Researcher: A phenylalanine in a loop near the C-terminus marks this site on the target, YcgL domain-containing protein IPMB12_08750.

The target sequence is: MWCFIYRSTKKMGSYLYIEKENDFSPVPEELMKLFGKPVFAMKLYLDDARKLAAATPQEIKQKMAEQGYFLQMLREDDFKI

The starting minibinder, our first baseline, is: SIKLKEYNYIIEHKGIEVKATAFLYDNKIVYIEMSYNGNLYLVKANLKKPGATRENIENVSAVIGDPMTDEDYEDVVKISIQVIKKVRQ

Structure prediction before any mutation:
Amino acid sequence: MWCFIYRSTKKMGSYLYIEKENDFSPVPEELMKLFGKPVFAMKLYLDDARKLAAATPQEIKQKMAEQGYFLQMLREDDFKI
Amino acid sequence: SIKLKEYNYIIEHKGIEVKATAFLYDNKIVYIEMSYNGNLYLVKANLKKPGATRENIENVSAVIGDPMTDEDYEDVVKISIQVIKKVRQ
């Protein structure tokens, strides 16, 4: 499946995956307020064989099926302002 | 207050063009985001130290994509140093 991935302008190191380009309708309004204005980062094809650094394709696909988006957050102190 | 400035650069590395976005915070900290070899990288650099060297690089993360190889790590560091040079200009 194809995903469109956006970076957060408010939380450096946070990324939001959605199925349809520029369609944030599945994302809760409160989450979008915390996330800030999304900025396009990349388009990614989720192949089940793909090894991803933060989450498996299966985990991402499951969240996409359940809620229509996937939120990836880095919690390393190195990315704090 | 902390003022964020965003800059976009094109860095030539090994004959290819790499688009990098720099997020500058009070001339002290810069985050550099780049797409390279199918990965998205986020690099944290400290600008309190003068110059543009590896000593300015605090962290390199492949935030999206495959686990980072040693070769890609070195490439991302070199590209990031060029970004720091441009930010200081």

Modeller: Every structure and effect here comes from computational prediction of the interface, not from measurement.

Researcher: Binder Tyr31 contacts target Met12 and Phe79 and hydrogen-bonds to the backbone of Phe79 and Lys80. Binder Glu33 forms a salt bridge with target Arg7 and a hydrogen bond with Tyr15. What does Tyr31Phe/Glu33Met do?

Modeller: It is expected to hurt greatly, and the binder cannot be placed reliably. Losing polar partners for the target may be why, though neither substitution is isolated.

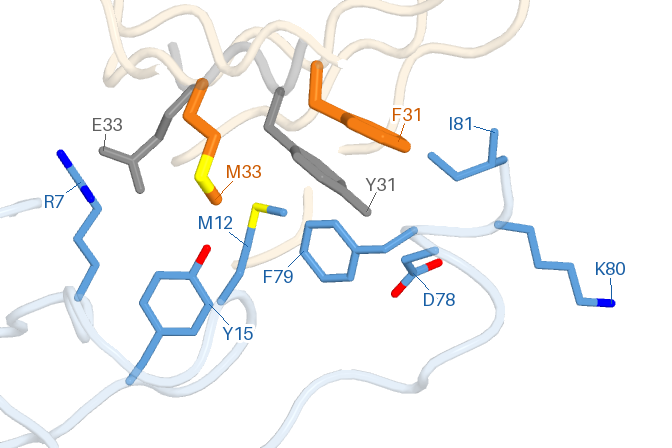
Tyr31Phe/Glu33Met, with old side chains gray, new ones orange, and target residues, including Arg7, Met12, Tyr15 and Phe79, blue. Dashes in these pictures mark polar contacts in a single prediction; the text follows the consensus of the predictions, so the two can differ.

Researcher: And Val63Leu? The valine lies against target Tyr15 and Leu74, with a backbone hydrogen bond to Gln72.

Modeller: Little change is expected, so the baseline stays. Leucine keeps the Tyr15 and Gln72 interactions, which may suffice, although the Leu74 contact and binder Gly65's backbone bond to target Ala53 disappear.

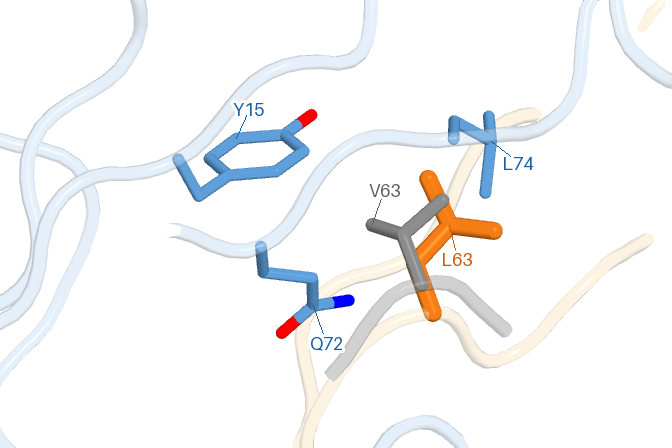
Val63Leu beside target Tyr15, Gln72 and Leu74.

Researcher: Glu33Phe/Gly38Ile replaces the partner of target Arg7 and Tyr15, plus a loop glycine grazing target Met42 and Arg50. How does it fare?

Modeller: This variant is expected to hurt badly and gives no dependable structure. Both variants lacking Glu33 suffer, suggesting its charge matters, but each carries another substitution.

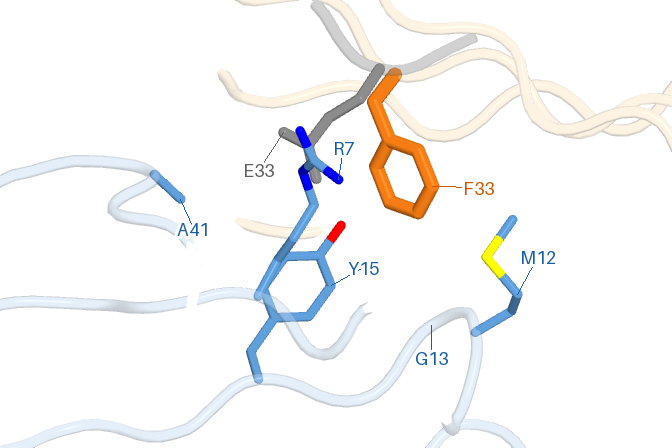
Glu33Phe with target Arg7, Met12 and Tyr15.

Researcher: What about Glu58His, at a strand position with no consistent target contact?

Modeller: It is expected to be neutral and is not kept. Histidine reaches target Ile81, and binder Lys44 meets target Phe79. Perhaps offsetting this, binder Tyr25 leaves Ile81 and binder Tyr31 loses its hydrogen bond to Phe79.

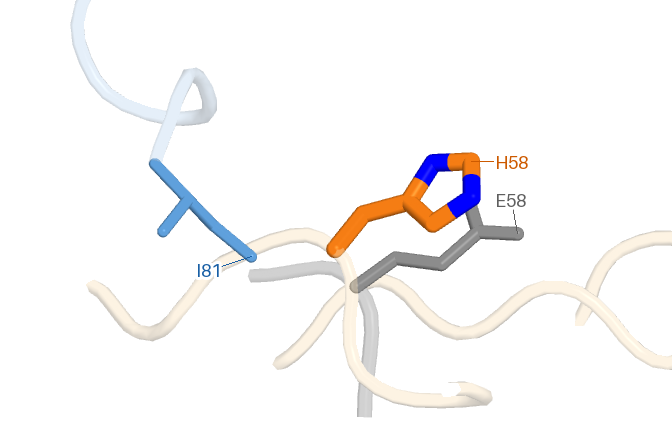
Glu58His and target Ile81.

Researcher: On that strand, binder Ser61 only brushes target Phe79. What comes of Ser61Thr?

Modeller: No real difference is expected, and serine stays. Threonine rests against Phe79, but an extra methyl group apparently adds little.

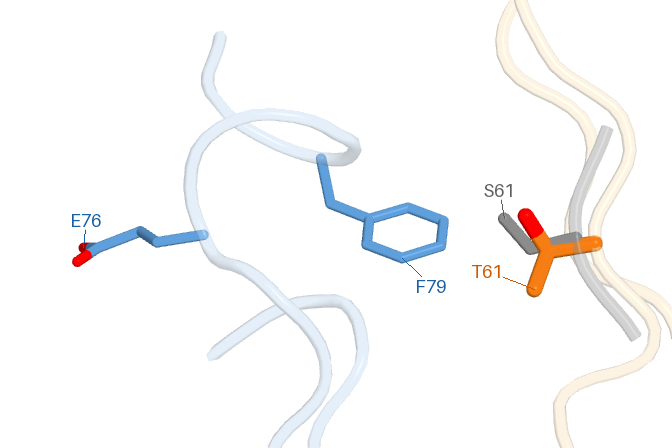
Ser61Thr near target Glu76 and Phe79.

Researcher: Take Lys44Trp/Val63His. The lysine skims target Asp78 and Lys80, while the valine meets target Tyr15, Leu74 and Gln72.

Modeller: Together they are expected to hurt, leaving the binder's placement uncertain. Polar histidine may suit the valine's greasy surroundings poorly, or tryptophan may be too bulky.

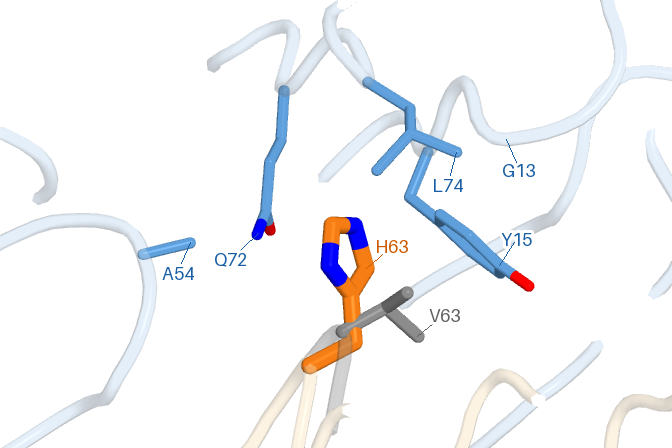
Val63His among target Tyr15, Gln72 and Leu74.

Researcher: How about Ile2Leu/Ile64Phe? Binder Ile2 lightly touches target Ile81, and binder Ile64 nestles against target Ile5, Tyr15 and Met42.

Modeller: The pair is expected to hurt, with no trustworthy contacts to examine. A rigid ring might crowd the patch around position 64, though the other substitution could contribute.

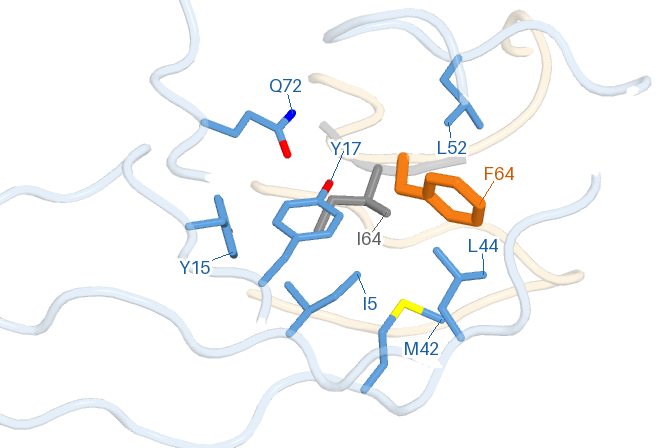
Ile64Phe with target Ile5, Tyr15, Tyr17 and Met42.

Researcher: Tyr31Ile changes the strand tyrosine that meets target Met12 and Phe79 and bonds to the backbone of Phe79 and Lys80. What happens?

Modeller: It is expected to help greatly and becomes the baseline. Isoleucine gives up those hydrogen bonds but contacts target Met12, Phe79 and now Ile81. Binder Lys44 gains Phe79, while binder Leu42 and Val63 lose target Met12 and Leu74, respectively. A compact, branched side chain probably fits this hydrophobic cluster better, and isoleucine generally suits strands.

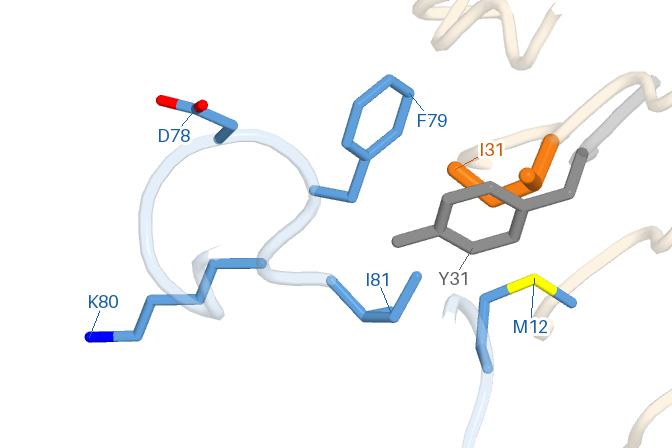
Tyr31Ile beside target Met12, Phe79 and Ile81.

Researcher: In this baseline, binder Ser1 has no lasting contact and Ser61 lies against target Phe79. What does Ser1Pro/Ser61Lys do?

Modeller: It is expected to help, and both substitutions carry forward. Proline meets target Ile81. Lysine runs along target Leu74, Asp78 and Phe79, forming a salt bridge with Asp78, and binder Glu6 gains one with target Arg7. Lysine's greasy stem and charged tip plausibly suit that mixed surface, but this variant cannot divide the credit.

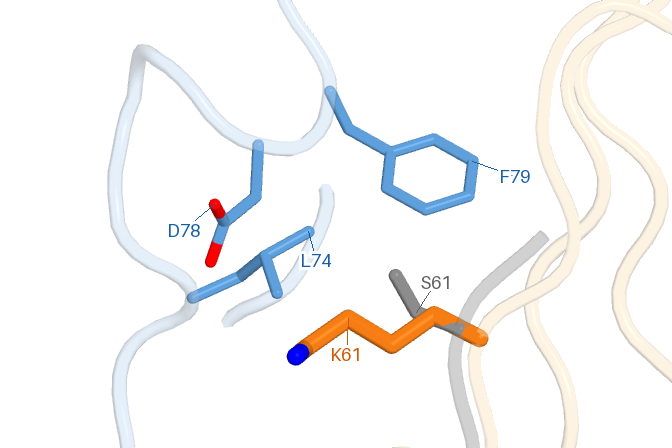
Ser61Lys with target Leu74, Asp78 and Phe79.

Researcher: What if Lys61Leu replaces that lysine beside target Leu74, Asp78 and Phe79?

Modeller: That is expected to hurt. Leucine still touches Asp78 and Phe79 but cannot form the salt bridge, a likely cause. Binder Pro1, Glu6 and Gly65 also lose their respective links to target Ile81, Arg7 and Ala53.

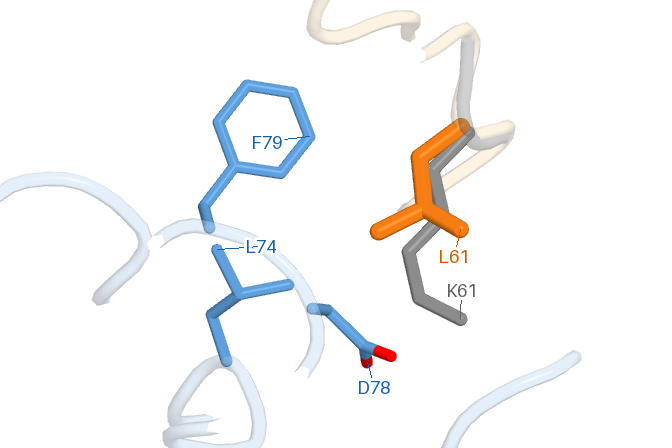
Lys61Leu near target Leu74, Asp78 and Phe79.

Researcher: Binder Ser35 shares a strand with Glu33 and has no regular target partner. And Ser35Val?

Modeller: This substitution is expected to help, and it joins the baseline. Valine reaches target Met42, although binder Leu40 loses target Ala41. The gain probably comes from setting a strand-favoring hydrophobic residue against the methionine.

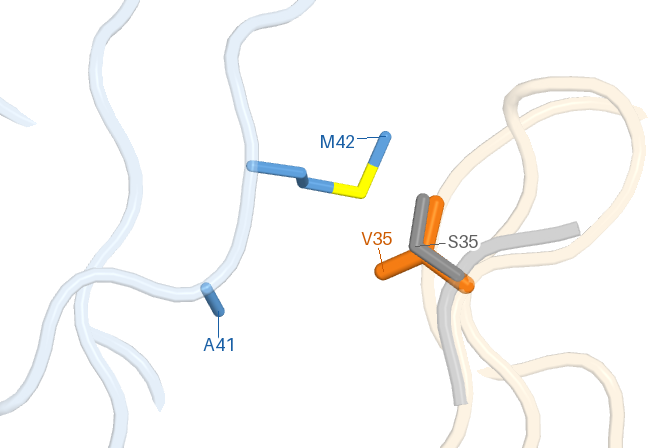
Ser35Val beside target Ala41 and Met42.

Researcher: On the next strand, binder Leu40 contacts target Tyr15 and Met42. How does Leu40Phe compare?

Modeller: Phenylalanine is expected to hurt, so leucine stays. The ring keeps Tyr15 and trades Met42 for target Ala41. Binder Val63 gains target Leu74, but binder Glu33 loses its contact and hydrogen bond with Tyr15, and binder Ile64 loses target Tyr17. The extra bulk seems to disturb its neighbors.

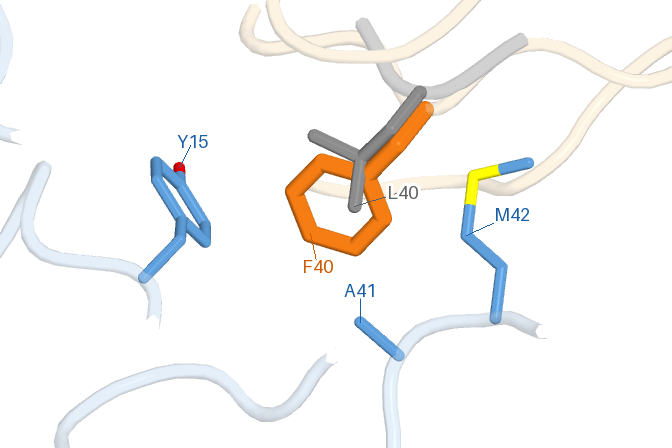
Leu40Phe with target Tyr15, Ala41 and Met42.

Researcher: What about Ile64Ala, where the isoleucine now touches target Ile5, Tyr15, Tyr17 and Met42?

Modeller: It is expected to leave things about level, and the baseline stands. Alanine merely grazes Ile5, Tyr17 and Met42, and binder Glu6 loses its bridge to target Arg7. However, binder Leu40 gains target Ala41, and binder Leu42 gains target Met12 and Leu74, which may compensate.

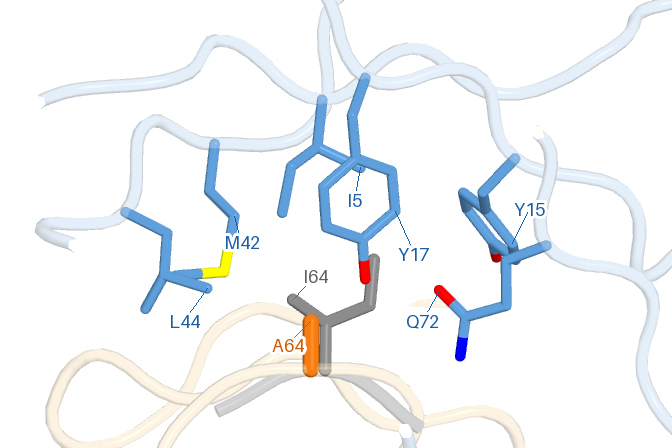
Ile64Ala among target Ile5, Tyr15, Tyr17 and Met42.

Researcher: The binder's N-terminal proline rests on target Ile81. What follows from Pro1Ile?

Modeller: Essentially no effect is expected, so proline remains. Isoleucine makes the same contact, suggesting either nonpolar side chain serves.

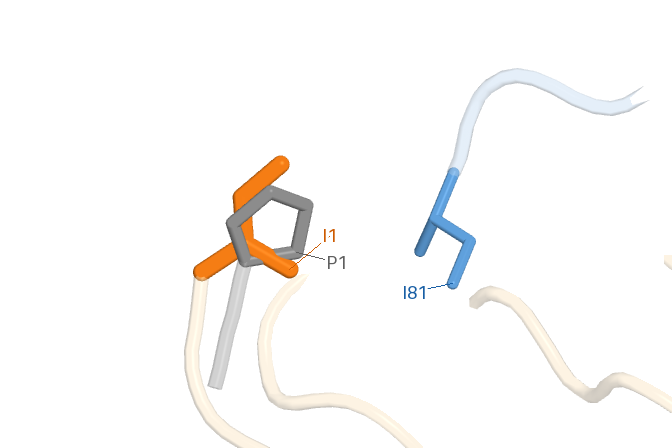
Pro1Ile and target Ile81.

Researcher: Consider Tyr25Trp/Pro67Val. The strand tyrosine contacts target Ile81, and the loop proline contacts target Lys51 and Leu52.

Modeller: This combination is expected to hurt severely. Tryptophan keeps Ile81, while valine exchanges proline's packing for a backbone hydrogen bond with Lys51. Binder Val63 gains target Leu74, but binder Pro1 and Ile31 lose Ile81, and binder Glu6 loses target Arg7. Tryptophan may displace its neighbors, or the loop may need proline's rigidity; the variant cannot distinguish these.

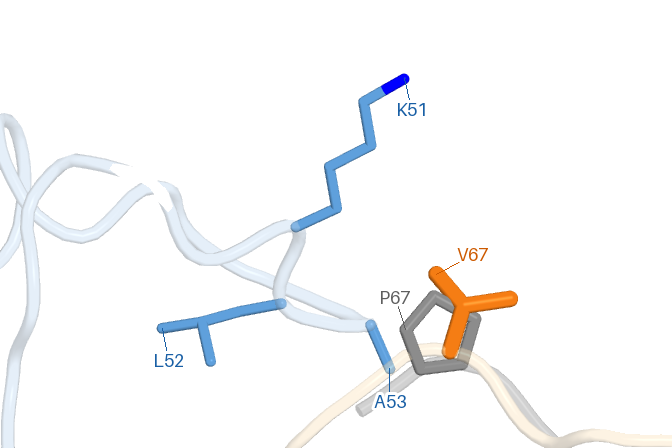
Pro67Val near target Lys51, Leu52 and Ala53.

Researcher: And Lys61Ile, at the lysine that meets target Leu74 and Phe79 and pairs with Asp78?

Modeller: It is expected to hurt. Isoleucine touches the same residues without the salt bridge, which again points to the charge. Elsewhere, binder Leu42 gains target Met12, binder Pro1 and Ile29 lose target Ile81, and binder Glu6 loses target Arg7.

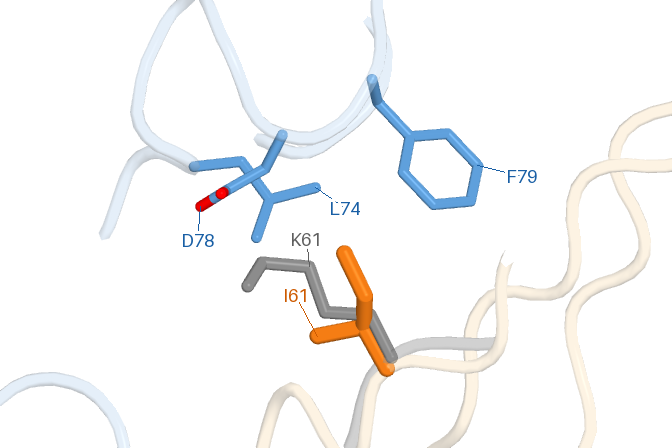
Lys61Ile with target Leu74, Asp78 and Phe79.

Researcher: Which variant ranks best overall?

Modeller: The one carrying Ser1Pro/Tyr31Ile/Ser35Val/Ser61Lys. Its interface is confidently predicted and ranks far above the starting one.

Its sequence is: PIKLKEYNYIIEHKGIEVKATAFLYDNKIVIIEMVYNGNLYLVKANLKKPGATRENIENVKAVIGDPMTDEDYEDVVKISIQVIKKVRQ

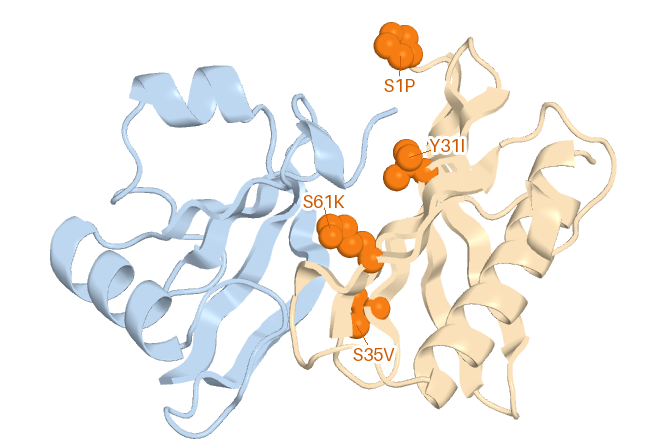
The final complex, with the target pale blue, the binder pale orange, and the Ser1Pro/Tyr31Ile/Ser35Val/Ser61Lys side chains as orange spheres.

Researcher: So what does this target want from a binder?

Modeller: The predictions favor compact hydrophobic side chains on the binder's strands. Binder Ile31 covers target Met12, Phe79 and Ile81, with binder Pro1, Tyr25 and Ile29 also surrounding Ile81. Binder Val35 and Leu40 meet target Met42, and Leu40 also meets target Tyr15. Nearby, binder position 63 tolerates leucine and position 64 tolerates alanine, while backbone hydrogen bonds join binder Val63 and Gly65 to target Gln72 and Ala53.

They also favor matched charges beside that packing: binder Lys61 against target Asp78 and, less certainly, binder Glu33 against target Arg7, where it also bonds to Tyr15. They argue against leucine or isoleucine at binder position 61 and phenylalanine at 40. Aromatic substitutions at binder positions 25, 33, 44, 63 and 64, and replacing Pro67, also warrant caution, although that evidence comes only from paired substitutions.